# Changes to a minibinder against the sulfur carrier protein ThiS

The binder covered the last β-strand of ThiS, the glycine-rich tail that follows it, and the neighbouring sheet and loops, reaching as far as the end of a helix. This surface mixes exposed hydrophobic side chains with charged ones and offers backbone groups for hydrogen bonding. The target was the sulfur carrier protein ThiS from the Terrabacteria group, and the binder was an 81-residue minibinder.

Target sequence: MEVIINGDTFHFEQELSIVAILKELEIDENRVVVEHNQQLIQQAQFHNQMVKSSDRLELLEFVGGG

Starting design: DNGNKSVDVGFEFEQDGVTIDLTVRVIKDPQGRLSFDVWADGVEVPVTVEHVGDVWTVRFVFEGRRWTVDFILLRREDIFQ

Predicted starting complex, target first:
């Protein structure tokens, strides 16, 4: 599976949920805003939202404090 | 949908040894521009937002303190570490 994340191409062995992708990238799901194909995805839906080959993700990470 | 889309993100935020609970509503308009509504400890606060490059800097005053929160697009190098 090939996913475009923030304009860069990433390769995964299979289709994954958003939460699974975040875990593989070691990104804290509680500190990120996710757009999947230009749609904002609620945190509660990260485990249900499946990502397919050629999909686009935009990840915004909260920075500062703790 | 008819235009704007939004999500709410809740997290603890610490600045200068002081911790508050932030709820940030991130809003995307049809042109793809982002805006932010912020609640600090459940109190809605007026914000200013500065967008430079890949960073949105959100500033507000709450309980006599100035607060700054950055939202940053993750770059490939930040993702791979």
């Amino acid at each position: 599976m090939e996913v475009i994340i923030n304009g860069d191409t990433f390769h995964f062995e299979q289709e994954l949920s958003i939460v699974a992708i975040l875990k593989e990238l070691e990104i804290d799901e509680n500190r990120v805003v996710v757009e999947h194909n230009q749609q904002l995805i609620q945190q509660a839906q990260f485990h249900n939202q499946m990502v397919k080959s050629s999909d686009r993700l935009e990840l915004l990470e909260f920075v500062g404090g703790g | 949908d008819n235009g704007n889309k939004s999500v709410d993100v809740g997290f603890e935020f610490e600045q200068d040894g002081v911790t508050i609970d932030l709820t940030v509503r991130v809003i995307k308009d049809p042109q793809g521009r982002l805006s932010f509504d912020v609640w600090a400890d459940g109190v809605e606060v007026p914000v200013t937002v500065e967008h430079v490059g890949d960073v949105w800097t959100v500033r507000f005053v709450f309980e006599g303190r100035r607060w700054t929160v950055d939202f940053i697009l993750l770059r490939r190098e930040d993702i791979f570490q």

In the starting design, binder strand 6 and the loop after it paired with the backbone of target L59, E61 and V63, while binder strands 1 and 2 lay across the adjoining surface. All structures and all shifts in binding described here were computed, and none was checked by experiment. Each candidate was built on and compared with the current lead, the best design up to that point.

## Candidate 1: K5Q/L73E

K5Q/L73E was predicted to boost binding greatly, and the candidate became the current lead. In binder strand 1, K5 had only grazed target L40, whereas Q5 hydrogen-bonded to the backbone of target Q38 and L40 and rested against Q39 and L40. In strand 6, L73 had touched target L60, while E73 met target N6 and sat near the like charge of E58. Binder V9 and F11 also gained contact with target R31, and V26 with target F62. The glutamine's hydrogen bonds were a plausible benefit, but the pair did not separate the two effects.

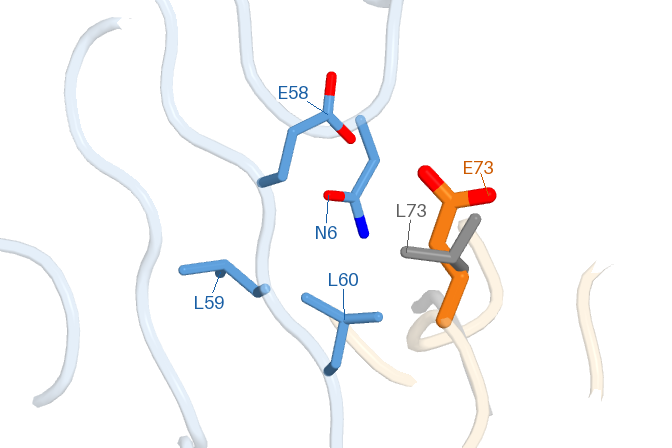
L73E beside target N6, E58, L59 and L60, with the old side chain in gray, the new one in orange and target residues in blue. Dashes in these pictures mark polar contacts in a single prediction; the description keeps to bonds found in a majority of the models.

## Candidate 2: V9W

Predicted binding was sharply diminished by V9W, which was not kept. The strand 1 valine had lain against target R31 and F62. Tryptophan instead stretched along target N30 to V33 and hydrogen-bonded to the N30 backbone, while binder V7, F11 and V24 lost contacts. The large ring probably displaced its neighbours.

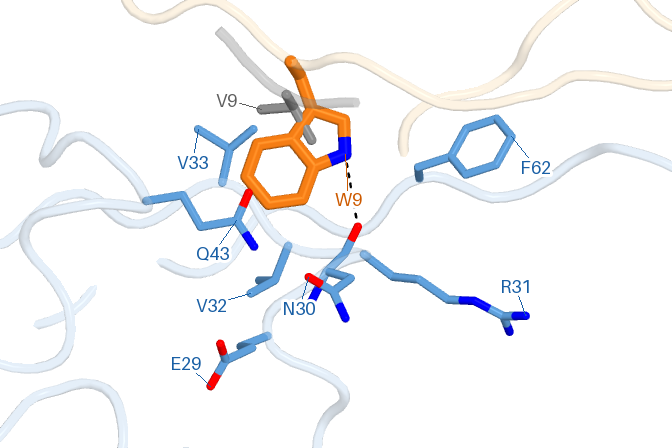
V9W among target residues including N30, R31, V32, V33 and F62.

## Candidate 3: V24R/F71Y

Together, V24R and F71Y were predicted to diminish binding severely, and the current lead stood. Binder V24 in strand 2 had touched target F62, and F71 in strand 6 had nestled among target V33, L60, E61 and F62. The new complex could not be modelled reliably. A charge and a hydroxyl may both be costly to bury on this hydrophobic patch, but neither could be blamed individually.

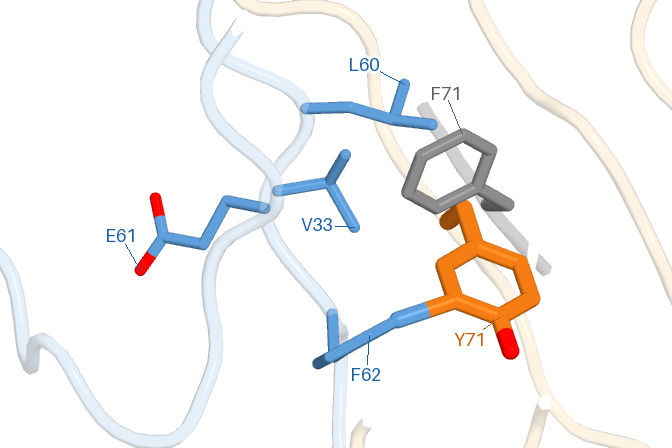
F71Y with target V33, L60, E61 and F62.

## Candidate 4: S6Y/F11E

S6Y/F11E diminished predicted binding and was set aside. Binder position 6 kept its backbone hydrogen bond to target Q42. Further along strand 1, F11 had covered target R31 and F62; E11 formed a salt bridge with R31 but left F62 and approached the negative target D28. Binder V24 and V26 also lost F62, although F13 and L22 gained it. The salt bridge may not have repaid the lost aromatic packing, though the tyrosine could have contributed too.

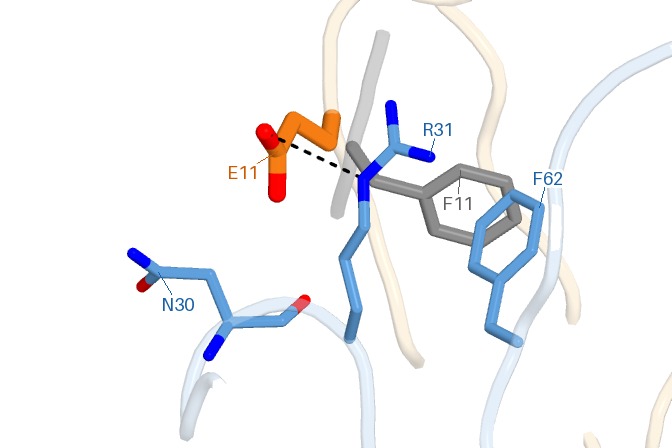
F11E near target N30, R31 and F62.

## Candidate 5: K28R

K28R left predicted binding about the same and was not adopted. At this strand 2 position, both lysine and arginine formed a salt bridge with target E35 and a hydrogen bond to the Q38 backbone. Arginine gave up contact with target L40, but either positive side chain seemed to serve.

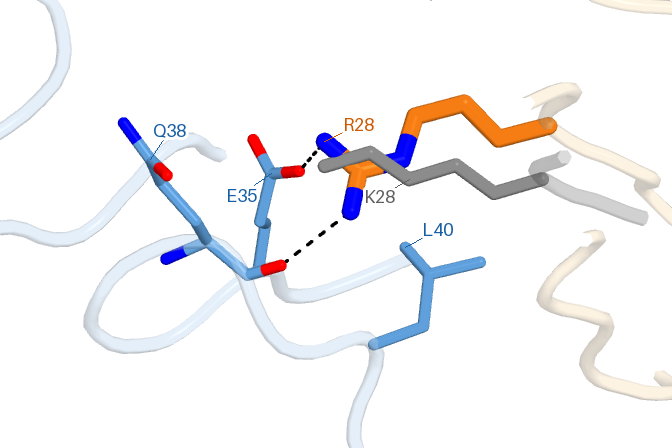
K28R with target E35, Q38 and L40.

## Candidate 6: V26P

With V26P, binding was predicted to diminish steeply, so valine stayed. This strand 2 residue switched its contact from target F62 to V33, and binder V7, V9 and K28 lost packing against the target. Proline lacks a backbone NH and fits poorly within a β-strand, so it may have distorted the sheet that positions them.

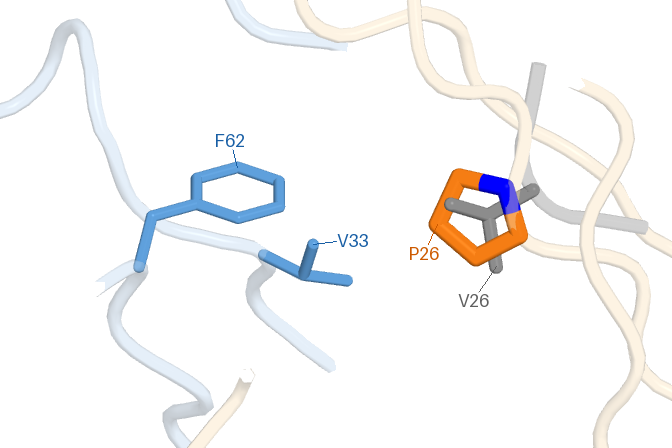
V26P alongside target V33 and F62.

## Candidate 7: Q5H

Q5H was predicted to diminish binding and was dropped. Histidine merely brushed target L40, losing the glutamine's hydrogen bonds to the backbone of target Q38 and L40. Binder V7, V9 and V26 lost contacts as well. A flexible amide apparently reached this target loop in a way that the stiffer ring could not.

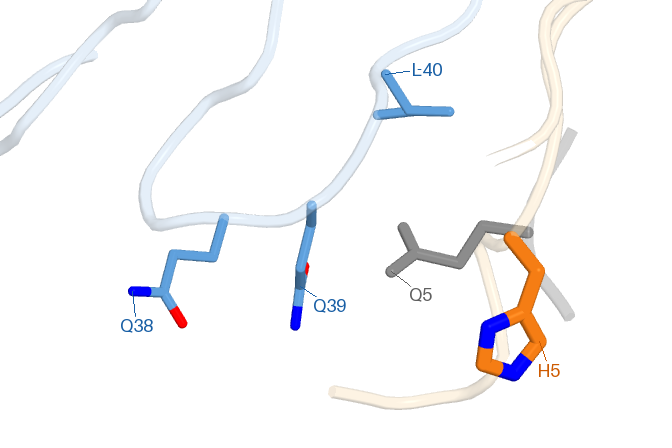
Q5H next to target Q38, Q39 and L40.

## Candidate 8: V9L

The V9L change diminished computed binding, leaving the current lead in place. Leucine lay against target V32 and V33 instead of R31 and F62. Binder V26 and F36 lost target F62, and F71 lost target V33. Taken with the heavier penalty for tryptophan, this suggested that position 9 had little room for anything larger than valine.

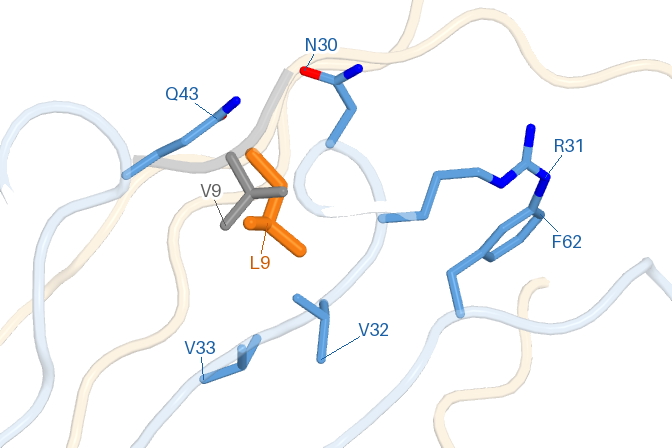
V9L among target residues including R31, V32, V33 and F62.

## Candidate 9: D70L/Q81Y

Predicted binding held steady with D70L/Q81Y, and neither change was carried forward. In binder strand 6, L70 kept the backbone pairing with target V63 and added packing against V63 and G65. At the binder's C-terminus, Q81 had scarcely reached target E26, and Y81 found no lasting partner. The added packing brought no evident net gain.

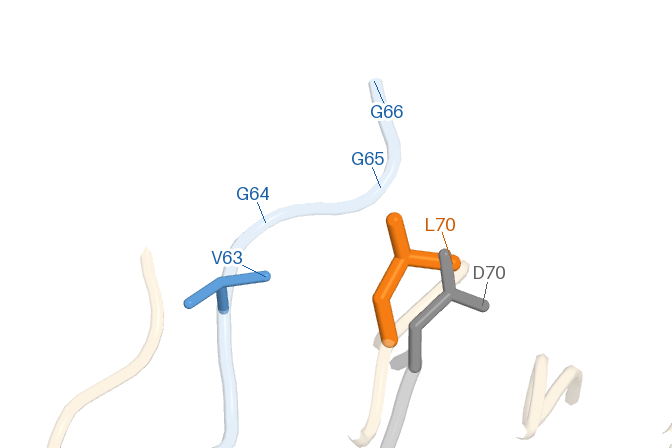
D70L with target V63, G64, G65 and G66.

## Candidate 10: V7Y/Q81Y

V7Y/Q81Y was predicted to diminish binding greatly and was discarded. In binder strand 1, V7 had touched target V33, L40 and Q42; tyrosine traded L40 for Q43, while binder V9, V26 and F36 lost contacts. Y81 again made no stable contact. Since Q81Y had been tolerated alongside D70L, crowding at position 7 was the likelier cause, although V7Y was not tried alone.

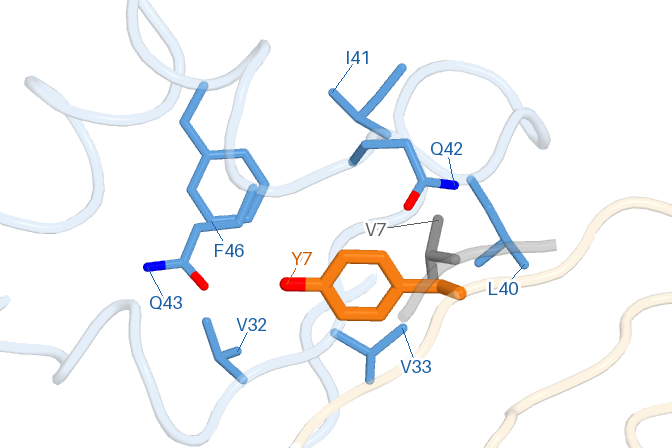
V7Y among target residues including V33, L40, Q42 and Q43.

## Candidate 11: S6A

S6A made no appreciable difference to predicted binding, and serine was retained. This strand 1 position hydrogen-bonded to target Q42 through its backbone both before and after the change, which probably explains why the hydroxyl was dispensable.

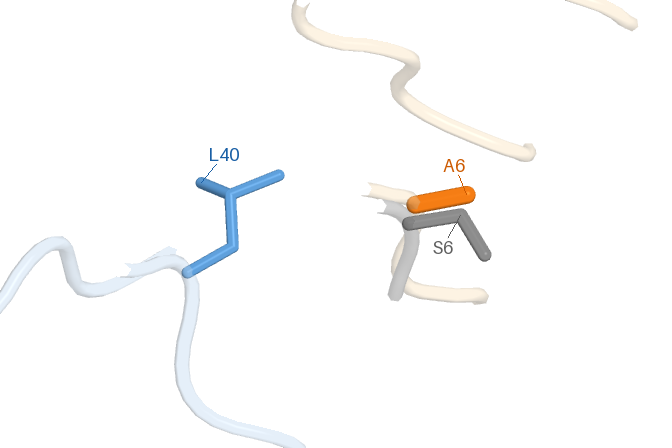
S6A near target L40.

## Candidate 12: F71W

Binding was predicted to diminish with F71W, which was not kept. Tryptophan still touched target V33, L60 and F62 but no longer E61, and binder V26 and F36 came away from target F62. The bigger ring seemed to crowd the hydrophobic centre of the interface.

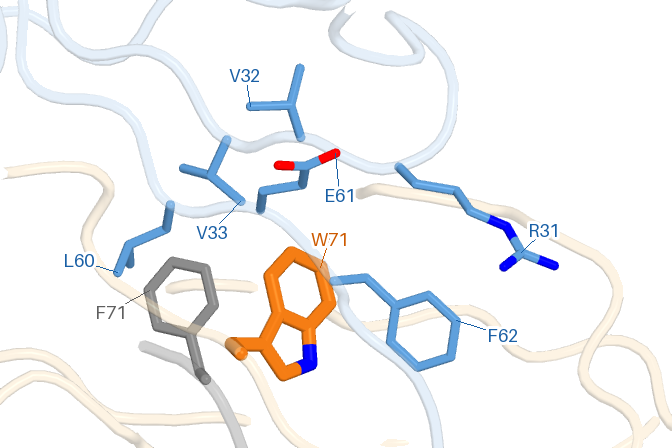
F71W among target residues including V33, L60, E61 and F62.

## Candidate 13: F13E

After F13E, predicted binding was essentially unchanged, and the current lead remained. In binder strand 1, phenylalanine had rested on target V63 and G64. Glutamate kept the G64 contact, formed a salt bridge with target R31 and hydrogen-bonded to the G65 backbone. These polar contacts may have roughly balanced the lost packing.

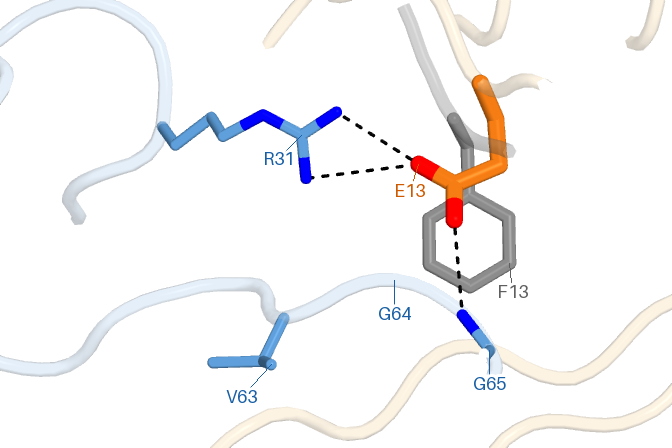
F13E with target R31, V63, G64 and G65.

## Candidate 14: F11N/V26M

The pair F11N/V26M was predicted to diminish binding and went no further. Binder N11 hydrogen-bonded to the backbone of target N30 but lost the phenylalanine's packing against R31 and F62. Binder M26 touched target V33 in place of F62, and V9, K28 and F36 also lost contacts. Both changes withdrew a side chain from target F62, so either or both could have been responsible.

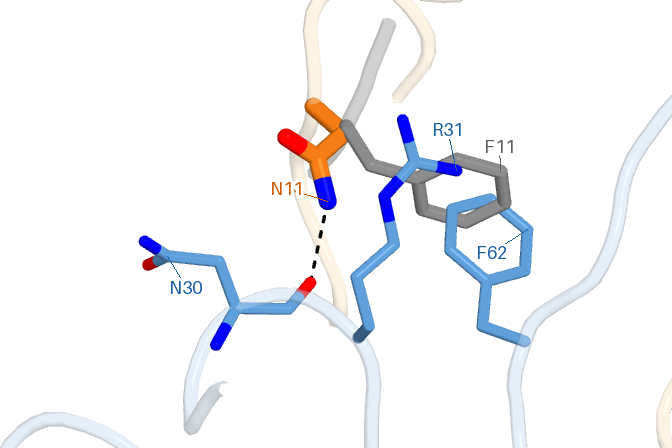
F11N beside target N30, R31 and F62.

## Candidate 15: F71L

F71L was predicted to boost binding and joined K5Q/L73E in the current lead. Leucine touched the same target residues as phenylalanine: V33, L60, E61 and F62. Binder F80 gained target L25, while V7, F36 and E73 lost contacts, so the contacts alone did not explain the gain. Given the tryptophan result, a smaller hydrophobic side chain may simply have fitted with less strain.

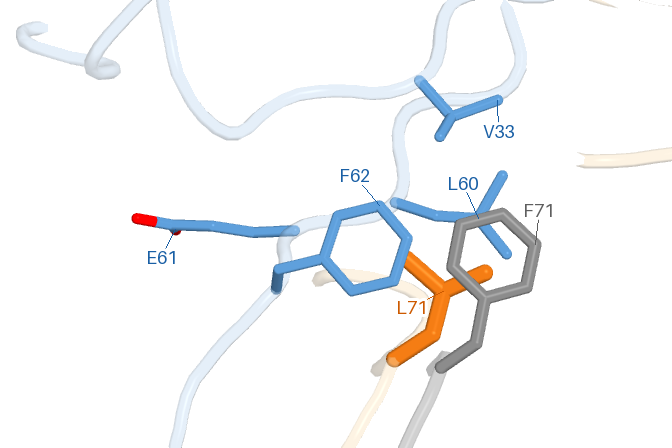
F71L with target V33, L60, E61 and F62.

## Candidate 16: D16L

D16L neither boosted nor diminished predicted binding to any clear degree, and it was left out. This binder loop position made no persistent contact with the target as either aspartate or leucine, so its chemistry probably mattered little to the interface.

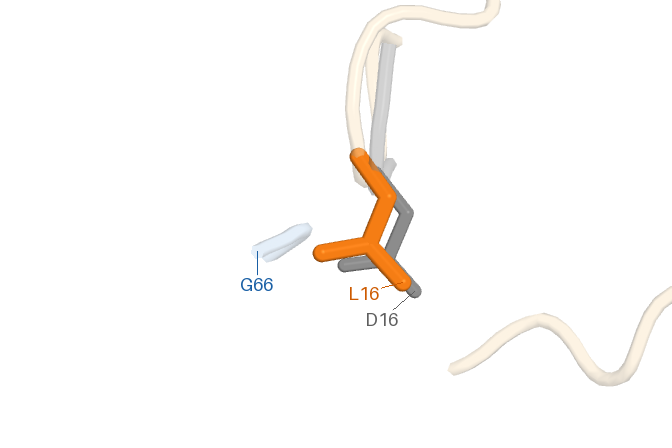
D16L shown with target G66.

## Candidate 17: E73R

E73R boosted predicted binding and was taken into the current lead. In binder strand 6, glutamate had touched target L60 while lying close to the negative E58. Arginine kept the L60 contact, formed a salt bridge with E58, and both leaned on target N6 and hydrogen-bonded to its backbone. Replacing repulsion with attraction was the likely reason for the gain.

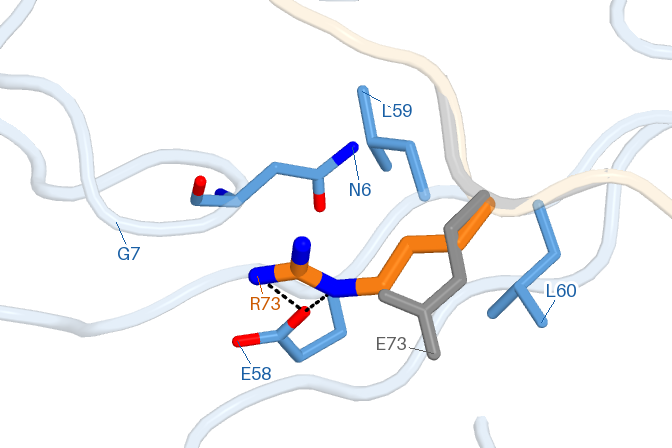
E73R with target N6, G7, E58, L59 and L60.

## The combination K5Q/F71L/L73R

Candidate 17 was the best design overall. It differed from the starting design by K5Q/F71L/L73R, was predicted to bind far better, and had an interface modelled with confidence.

Final design: DNGNQSVDVGFEFEQDGVTIDLTVRVIKDPQGRLSFDVWADGVEVPVTVEHVGDVWTVRFVFEGRRWTVDLIRLRREDIFQ

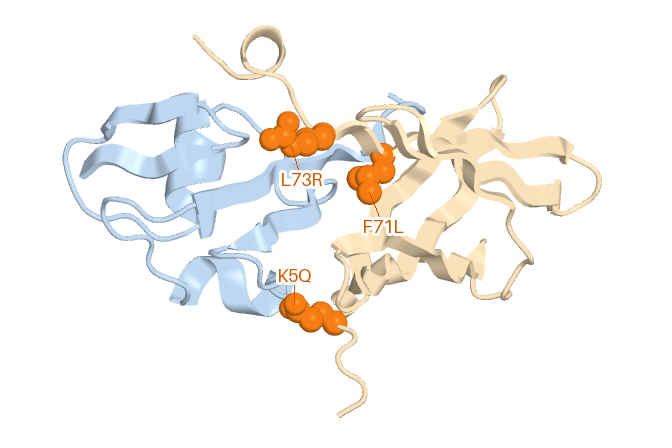
The whole final complex, with the target in pale blue, the binder in pale orange and the side chains that differ from the start as orange spheres.

## What ThiS wants from a binder

The predictions favored a binder that paired its backbone with target L59, E61 and V63, here through positions 74, 72 and 70, and that surrounded target F62 with closely fitting hydrophobic side chains. Binder V9, F11, V24, V26, V69 and L71 formed that cluster. Size mattered: valine did best of the residues tried at position 9, and leucine did better than the aromatic residues at 71. Nearby, binder V7 lay against target L40 and Q42.

Around this centre, the predictions favored polar side chains matched to specific partners. These were glutamine at binder position 5 for the backbone of target Q38 and L40, lysine or arginine at 28 for target E35, and arginine at 73 for target E58 and N6. Binder positions 6, 13, 16, 70 and 81 each accepted a substitution with little predicted effect.

The predictions disfavored extra bulk at binder positions 9 and 71 and probably 7, proline at 26, histidine at 5, and a negative rather than positive charge facing target E58. Polar or charged residues at binder positions 11 and 24 also looked unfavorable, although they appeared only in paired changes. Candidates that gained a hydrogen bond or salt bridge while pulling the changed side chain away from target F62 were predicted to bind less well.